Mutating an antibody against a DUF1488 domain-containing protein

The antibody covered a surface of helices and loops on a bacterial DUF1488 domain-containing protein, where acidic side chains lay among nonpolar ones. Every structure and binding effect described here was predicted by computer, not measured.

Target: MALNFPNPSRSFDAARNGVRFTGHDGLFEVSFLVEAAALAKSESGRPDDPGMDTLDADERREAGALSAFDRQRRSVQDVAREAYSNARHASYVLVSSDFR

Starting antibody Fv: VH: EVQLLESGGGLVQPGGSLRLSCAASGFSPPFVLMSWVRQAPGKGLEWVSSIKVRKGNTYYADSVKGRFTISRDNSKNTLYLQMNSLRAEDTAVYYCARLPLYLLEGDPNSVVWGQGTTVTVSS VL: QAVLTQPASLSASPGASASLTCTLRSGISVGKYNIYWYQQKPGSPPQYLLRYYSDSIKQQGSGVPSRFSGSKDASANAGILLISGLQSEDEADYYCMILQGGDEVFGGGTKLTVL

Backbone model:
């Protein structure tokens, strides 16, 4: 069976500074965390949304990470599939070096 | 879809009090400003008060500071406006609105308005 | 000195375009803000149309036709709501709004008449 992503939900993990999401290999739920630094790698040059001016620093960090995840969702899922195909685990951390 | 329904309007004498409620249904993303906006008869839209849903910061128009209090019950997904020391110039239709502060893909990002509740302050 | 100024009324013909302006007070730059636009018909609550910051940072309201669009005129320090292909149902009041911190600031509104 291939790894699929039928659950589109994701959440910010402030302690790990990353975005959590899940994939499924049939009945197995597979947990992923993608580091905010990995997401930031492709975000250089994007102008700030002025709506960010109403957010405090913690809110801006979370909003930025979630927004970057949403823009890169397909790429993140491709990296997750590659990581899963290389070694089978219940959870993974996707770091900057996992992204091209 | 997100829906907002206001209640608690009515007729009240000057100096009286009312509490308005806004029941929200549907998904509530983390970066949202909930607001009260009023419209006096024949007049334009006037912002009254706002609250950040997650952080709880509150904001008030100068015309209502010290008289009105915005609050929210997280467990009921309900916004409140406590209005004290009411004056004739507070007579208006009061709208509840939900304003996303940041655009997140896959979330409902439109500003949503309720239908309004009428407050009349008259002797 | 109102923070946002809108003309009180505007008329245009069916099929034409209307350009509604929302001018920010001197000292407040239009380039800094999302400009929110709302439509209101008599007896109804306001309806969200769109928000515009730049061509790359903007959002159309759900179900709002593409003939409604936002822009900015930096030389006039104004947000612009363009309505092309005017229809009779576009006759309404139109409000602009900005956020200054957590404070919402509305323009006075423009009554658009289609005749």
């Amino acid at each position: 069976m291939a790894l699929n992503f039928p659950n589109p939900s994701r959440s910010f993990d402030a302690a790990r500074n990353g975005v959590r999401f899940t994939g499924h290999d049939g009945l197995f739920e597979v947990s992923f965390l993608v580091e905010a630094a990995a997401l930031a790698k492709s975000e250089s040059g994007r102008p700030d949304d002025p709506g960010m001016d109403t957010l405090d620093a913690d809110e801006r960090r979370e909003a930025g990470a979630l927004s970057a995840f949403d823009r890169q969702r397909r790429s993140v899922q491709d990296v997750a599939r590659e990581a899963y195909s290389n070694a089978r685990h219940a959870s993974y951390v996707l770091v900057s070096s996992d992204f091209r | 879809e997100v829906q907002l329904l206001e209640s608690g309007g009515g007729l009240v004498q000057p100096g009286g009090s009312l509490r308005l409620s806004c029941a929200a249904s549907g998904f509530s993303p983390p970066f949202v400003l909930m607001s009260w906006v009023r419209q006096a008869p024949g007049k334009g839209l006037e912002w009254v008060s706002s609250i950040k849903v997650r952080k709880g910061n509150t904001y008030y128009a100068d015309s209502v500071k010290g008289r009105f209090t915005i609050s929210r019950d997280n467990s009921k997904n309900t916004l409140y406006l406590q209005m004290n020391s009411l004056r004739a110039e507070d007579t208006a239709v009061y709208y509840c609105a939900r304003l996303p502060l940041y655009l997140l893909e896959g979330d409902p990002n439109s500003v949503v308005w309720g239908q309004g509740t009428t407050v009349t302050v008259s002797s | 000195q109102a923070v946002l100024t809108q003309p009180a009324s505007l008329s245009a013909s069916p099929g034409a375009s209307a350009s509604l302006t929302c001018t920010l007070r001197s000292g407040i730059s239009v380039g800094k803000y999302n400009i929110y636009w709302y439509q209101q018909k008599p007896g109804s609550p306001p309806q969200y149309l769109l928000r515009y910051y730049s061509d790359s940072i903007k959002q159309q309201g759900s179900g709002v036709p593409s003939r409604f669009s936002g822009s900015k005129d930096a030389s006039a320090n104004a947000g612009i709501l363009l309505i092309s292909g005017l229809q009779s149902e576009d006759e309404a009041d139109y409000y602009c709004m900005i956020l200054q911190g957590g404070d919402e600031v509305f323009g006075g509104g423009t009554k658009l008449t289609v005749l």

Numbering is sequential along each chain. Each trial was made from, and compared with, the best design so far, called the baseline.

Trial 1 combined heavy-chain Y102F + light-chain R51M. Y102, in CDR-H3, had touched target D49, M52 and A63 and hydrogen-bonded to S67; framework R51 had no steady partner. The pair was expected to reduce affinity. No reliable complex emerged, so the cause remained open.

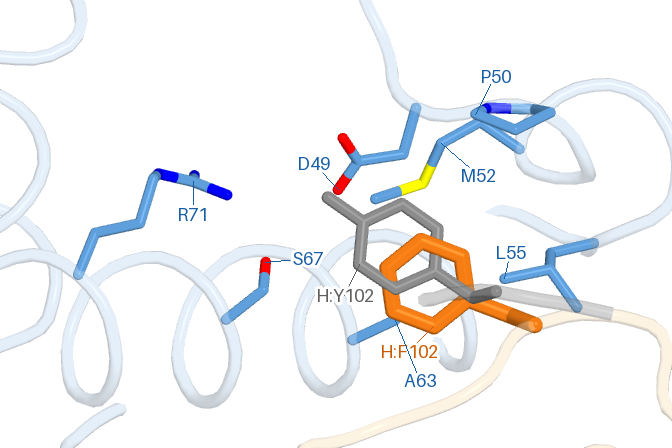
Heavy-chain Y102F is shown with the old side chain gray, the new one orange, and target residues including D49, M52 and S67 blue. Throughout, dashed lines are the polar contacts of just the one model drawn; the text counts only contacts that most of the models share.

Trial 2 made heavy-chain L104Q + light-chain R51N. L104, in CDR-H3, had rested against target L66 and S67, while R51 lacked a lasting contact. The variant was inferior by the score. Q104 hydrogen-bonded to target R10, and N51 found no partner. Losing nonpolar packing may have hurt, though the framework mutation could also have contributed.

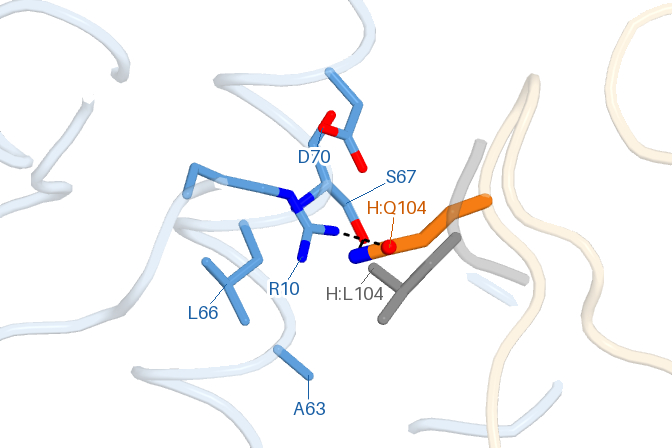
Heavy-chain L104Q is shown with target R10, L66 and S67.

In trial 3, heavy-chain E105R reversed the charge of a CDR-H3 residue lying against target D70. Predicted affinity was essentially unchanged. Arginine also lay against D70 without forming a salt bridge, suggesting that charge mattered little here.

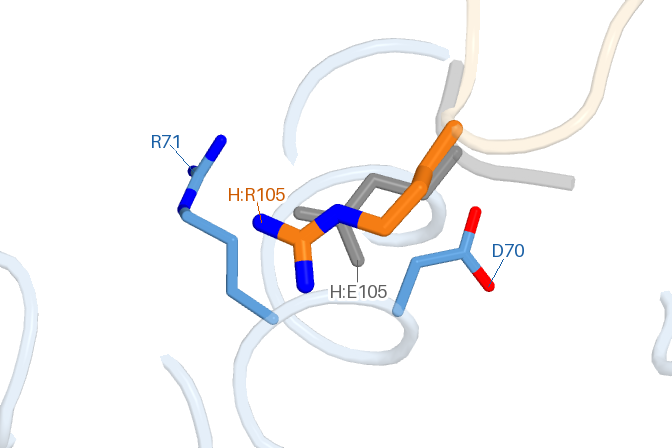
Heavy-chain E105R appears beside target D70 and R71.

Trial 4, heavy-chain F31K, replaced a CDR-H1 ring nestled against target L55, E59, E62 and A63. This was expected to reduce affinity, and the antibody could not be placed with confidence. Despite the nearby acids, the patch probably suited a broad nonpolar ring better than a flexible cation.

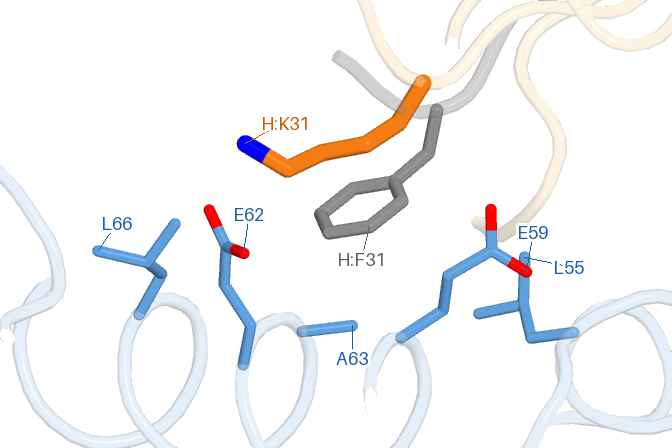
Heavy-chain F31K is laid onto the earlier design's pose beside target L55, E59, E62 and A63.

Trial 5, heavy-chain F31Y + Y102R, altered both the ring beside target L55 and the tyrosine bonded to target S67. By the score, it was inferior. Its binding geometry was uncertain, leaving the effects of the added hydroxyl and the new charge unresolved.

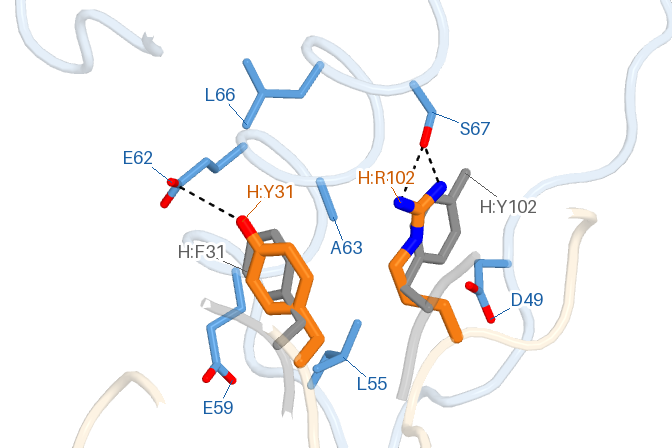
Heavy-chain F31Y + Y102R appear with target D49, L55, E62 and S67.

Trial 6 paired heavy-chain E105L + light-chain S54T. E105 had touched target D70, whereas S54, in CDR-L2, had no regular contact. The result was about level with the baseline. Leucine kept the D70 contact and threonine gained none, again suggesting tolerance at heavy-chain position 105.

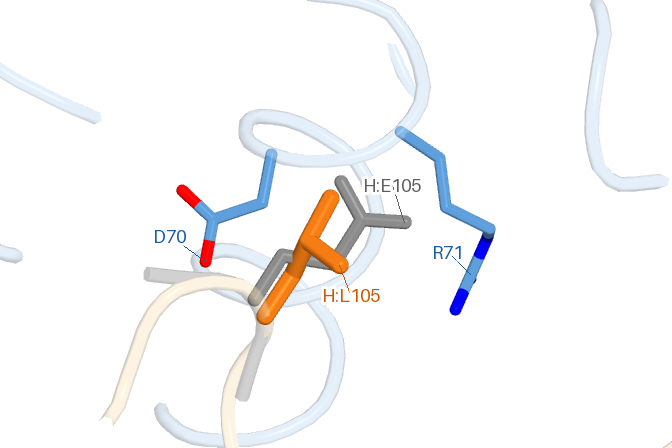
Heavy-chain E105L is drawn with target D70 and R71.

Trial 7 made heavy-chain Y102V alone, removing the ring that spanned target D49, M52, A63 and S67. It was expected to enhance affinity and became the baseline. Valine settled against target G51 and M52. The backbones of heavy-chain L103 and E105 gained hydrogen bonds to target D49 and D70, respectively, while heavy-chain L101 lost touch with target L55. A compact side chain may have let the loop sit better; the S67 bond was apparently dispensable.

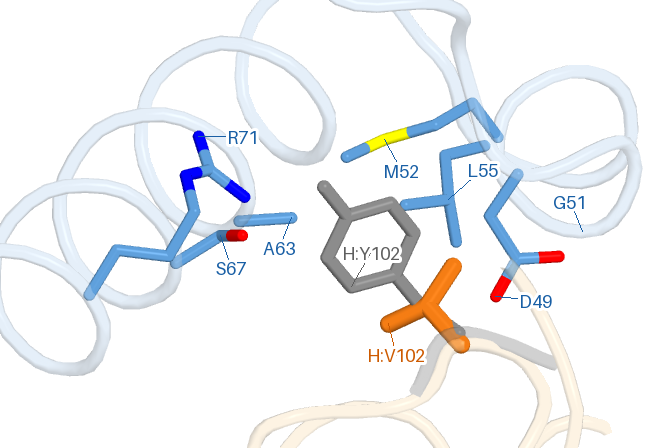
Heavy-chain Y102V is shown among target D49, G51, M52 and S67.

Trial 8 introduced heavy-chain F31Y + L101N. F31 had covered the patch around target L55, and L101, in CDR-H3, had touched target T54. The variant was far inferior by the score and yielded no dependable pose. Both mutations added polarity at packing positions, a plausible cost that could not be assigned to either alone.

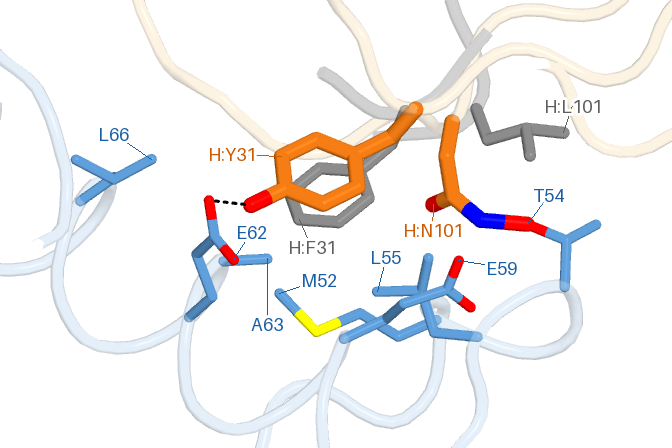
Heavy-chain F31Y + L101N are drawn with target T54, L55, E59 and E62.

Trial 9 joined heavy-chain G106M + light-chain N34Y. The G106 backbone, in CDR-H3, had hydrogen-bonded to target D70; N34, in CDR-L1, had bonded to target D49 and touched P50. Superior by the score, the pair entered the baseline. M106 reached target P8 and R10, while Y34 kept the asparagine's contacts and added packing against D49. The larger side chains perhaps buried enough surface to outweigh the lost salt bridges from heavy-chain D107 to target R10 and light-chain R51 to target D49.

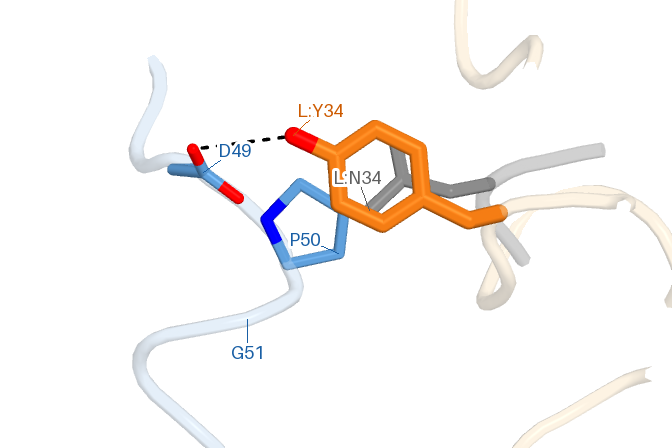
Light-chain N34Y appears with target D49, P50 and G51.

In trial 10, heavy-chain L101H replaced the leucine against target T54. A large reduction in affinity was expected. No trustworthy pose was available to explain it, but together with trial 8 it suggested that this position preferred a nonpolar side chain.

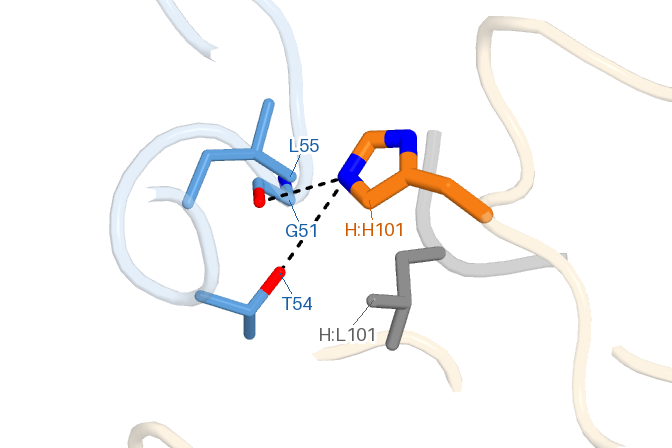
Heavy-chain L101H is shown near target G51, T54 and L55.

Trial 11 made heavy-chain R54A + light-chain Y34H. R54, in CDR-H2, had formed a salt bridge with target E62, and Y34 had engaged target D49 and P50. The score placed this variant far below the baseline. Alanine lost the bridge, histidine only grazed target P50 and G51, and heavy-chain V102 came away from target D49, G51 and M52. Either mutation could have begun this wider loosening.

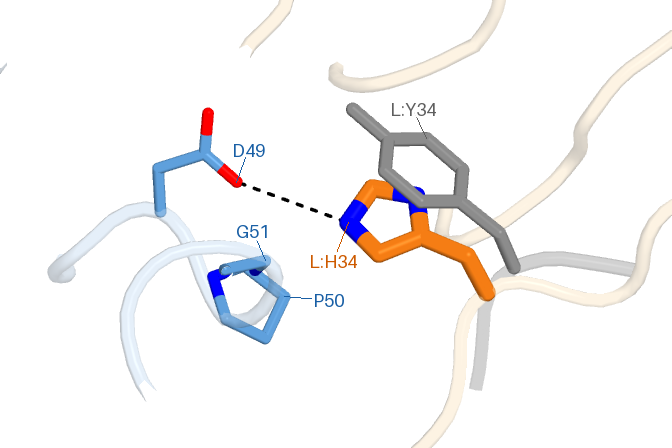
Light-chain Y34H is drawn beside target D49, P50 and G51.

Trial 12 tested heavy-chain L103K + L104V. L103 had bonded through its backbone to target D49, and L104 had leaned on target L66. The pair was expected to reduce affinity greatly. K103 kept the backbone bond, but V104 left L66 and merely brushed target R10, S67 and D70. As in trial 2, leucine's nonpolar reach may have mattered, although the added lysine could share the blame.

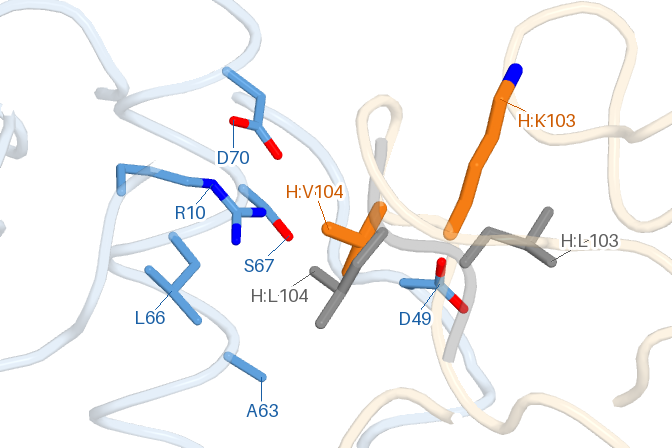
Heavy-chain L103K + L104V appear with target R10, D49, L66 and D70.

Trial 13 combined heavy-chain K52T + P108D. K52, in CDR-H2, had made a salt bridge to target E59 and a hydrogen bond to the target T54 backbone; P108, in CDR-H3, had no stable contact. The mutations were expected to enhance affinity, and both were carried forward. T52 scarcely met T54, and D108 gained no partner. Elsewhere, heavy-chain N57 hydrogen-bonded to target D56, the light-chain G101 backbone bonded to target T54, and heavy-chain K55 traded its D56 salt bridge for packing. The gain may have come from this rearrangement, though neither mutation was tested alone.

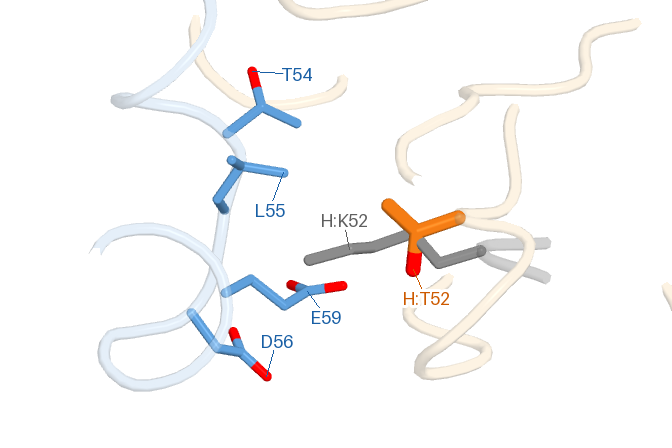
Heavy-chain K52T is shown with target T54, D56 and E59.

Trial 14, heavy-chain F31S + light-chain Y53N, replaced two rings: F31 on target L55, E59, E62 and A63, and Y53, in CDR-L2, on target P50. It proved far inferior by the score. Serine retained only L55, while asparagine still touched P50. Among other shifts, heavy-chain N57 lost its bond to target D56, and heavy-chain E105 its salt bridge to target R73. The small polar replacements probably covered too little surface.

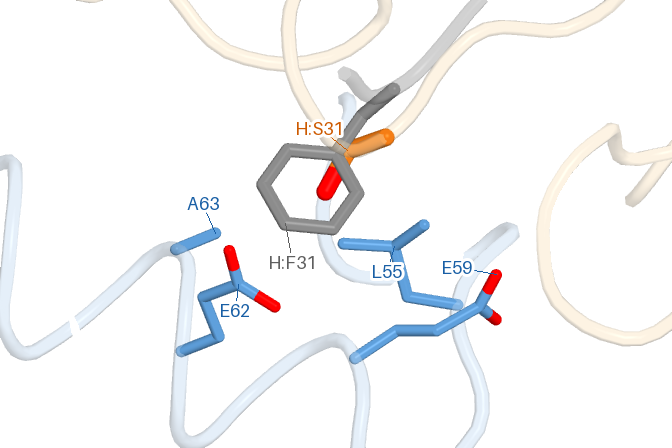
Heavy-chain F31S appears with target L55, E59, E62 and A63.

Trial 15 changed only the ring against target P50, through light-chain Y53I. Affinity was expected to fall. Isoleucine still touched P50, so the contacts did not explain the result, though flat aromatic rings often stack well on proline.

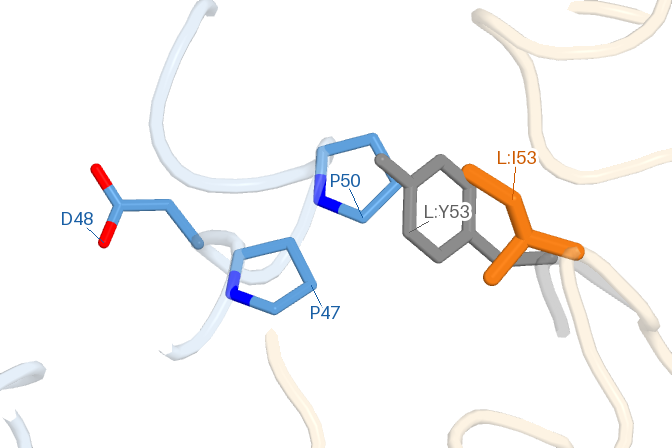
Light-chain Y53I is drawn near target P47, D48 and P50.

In trial 16, light-chain Y34R replaced the tyrosine that hydrogen-bonded to target D49 and lay against D49 and P50. The variant was inferior by the score. Arginine formed a salt bridge with D49 and kept P50, while heavy-chain V102 shifted from target G51 to A63. The charge pair apparently did not repay the loss of the ring's packing.

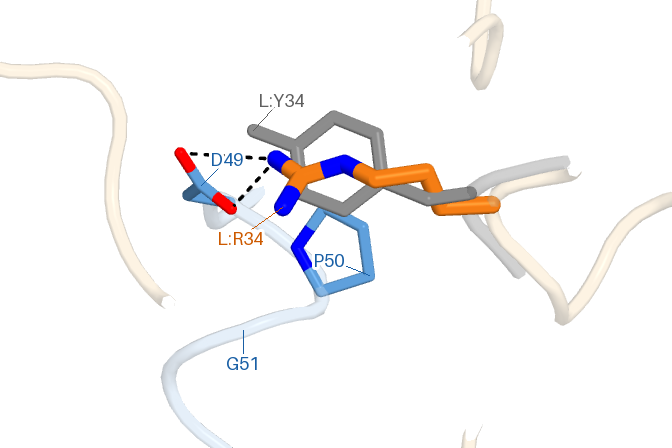
Light-chain Y34R is shown beside target D49, P50 and G51.

Trial 17 made light-chain Y53K + G102T. Y53 had rested on target P50, and G102, in CDR-L3, had only skimmed target T54. The pair was expected to reduce affinity. Lysine kept P50 and threonine pressed against T54, but the hydrogen bonds from light-chain G101 to target T54 and heavy-chain N57 to target D56 disappeared. Losing the ring, crowding the target loop, or both could account for this.

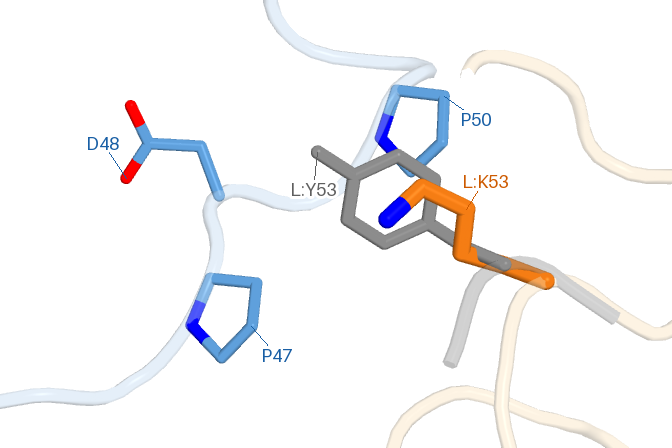
Light-chain Y53K appears with target P47, D48 and P50.

The best design came from trial 13 and carried heavy-chain K52T + Y102V + G106M + P108D with light-chain N34Y. It was far superior to the start by the score, and its interface was predicted with confidence.

Final antibody Fv: VH: EVQLLESGGGLVQPGGSLRLSCAASGFSPPFVLMSWVRQAPGKGLEWVSSITVRKGNTYYADSVKGRFTISRDNSKNTLYLQMNSLRAEDTAVYYCARLPLVLLEMDDNSVVWGQGTTVTVSS VL: QAVLTQPASLSASPGASASLTCTLRSGISVGKYYIYWYQQKPGSPPQYLLRYYSDSIKQQGSGVPSRFSGSKDASANAGILLISGLQSEDEADYYCMILQGGDEVFGGGTKLTVL

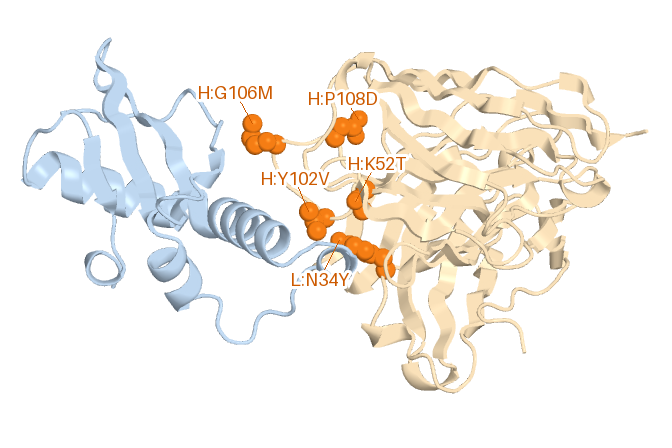
The whole final complex is shown with the target pale blue, the antibody pale orange, and side chains that differ from the start as orange spheres.

Overall, the predictions favored close packing over added positive charge, despite the target's acidity. On the heavy chain, they preferred phenylalanine at 31 against target L55, E59, E62 and A63, leucine at 101 against target T54, and compact valine at 102 against target G51 and M52. Less directly, paired mutations supported heavy-chain L104 against target L66, M106 against target P8 and R10, R54 bridging to target E62, and T52 together with D108. On the light chain, they favored tyrosines at 34 and 53 around target D49 and P50. Hydrogen bonds to target D49, T54, D56 and D70, several from the antibody backbone, accompanied this packing.

Heavy-chain position 105 tolerated acidic, basic and nonpolar side chains in the starting design. The predictions argued against polar or shortened replacements at heavy-chain 31, 101 and 104, and against giving up either light-chain tyrosine, even in exchange for a salt bridge.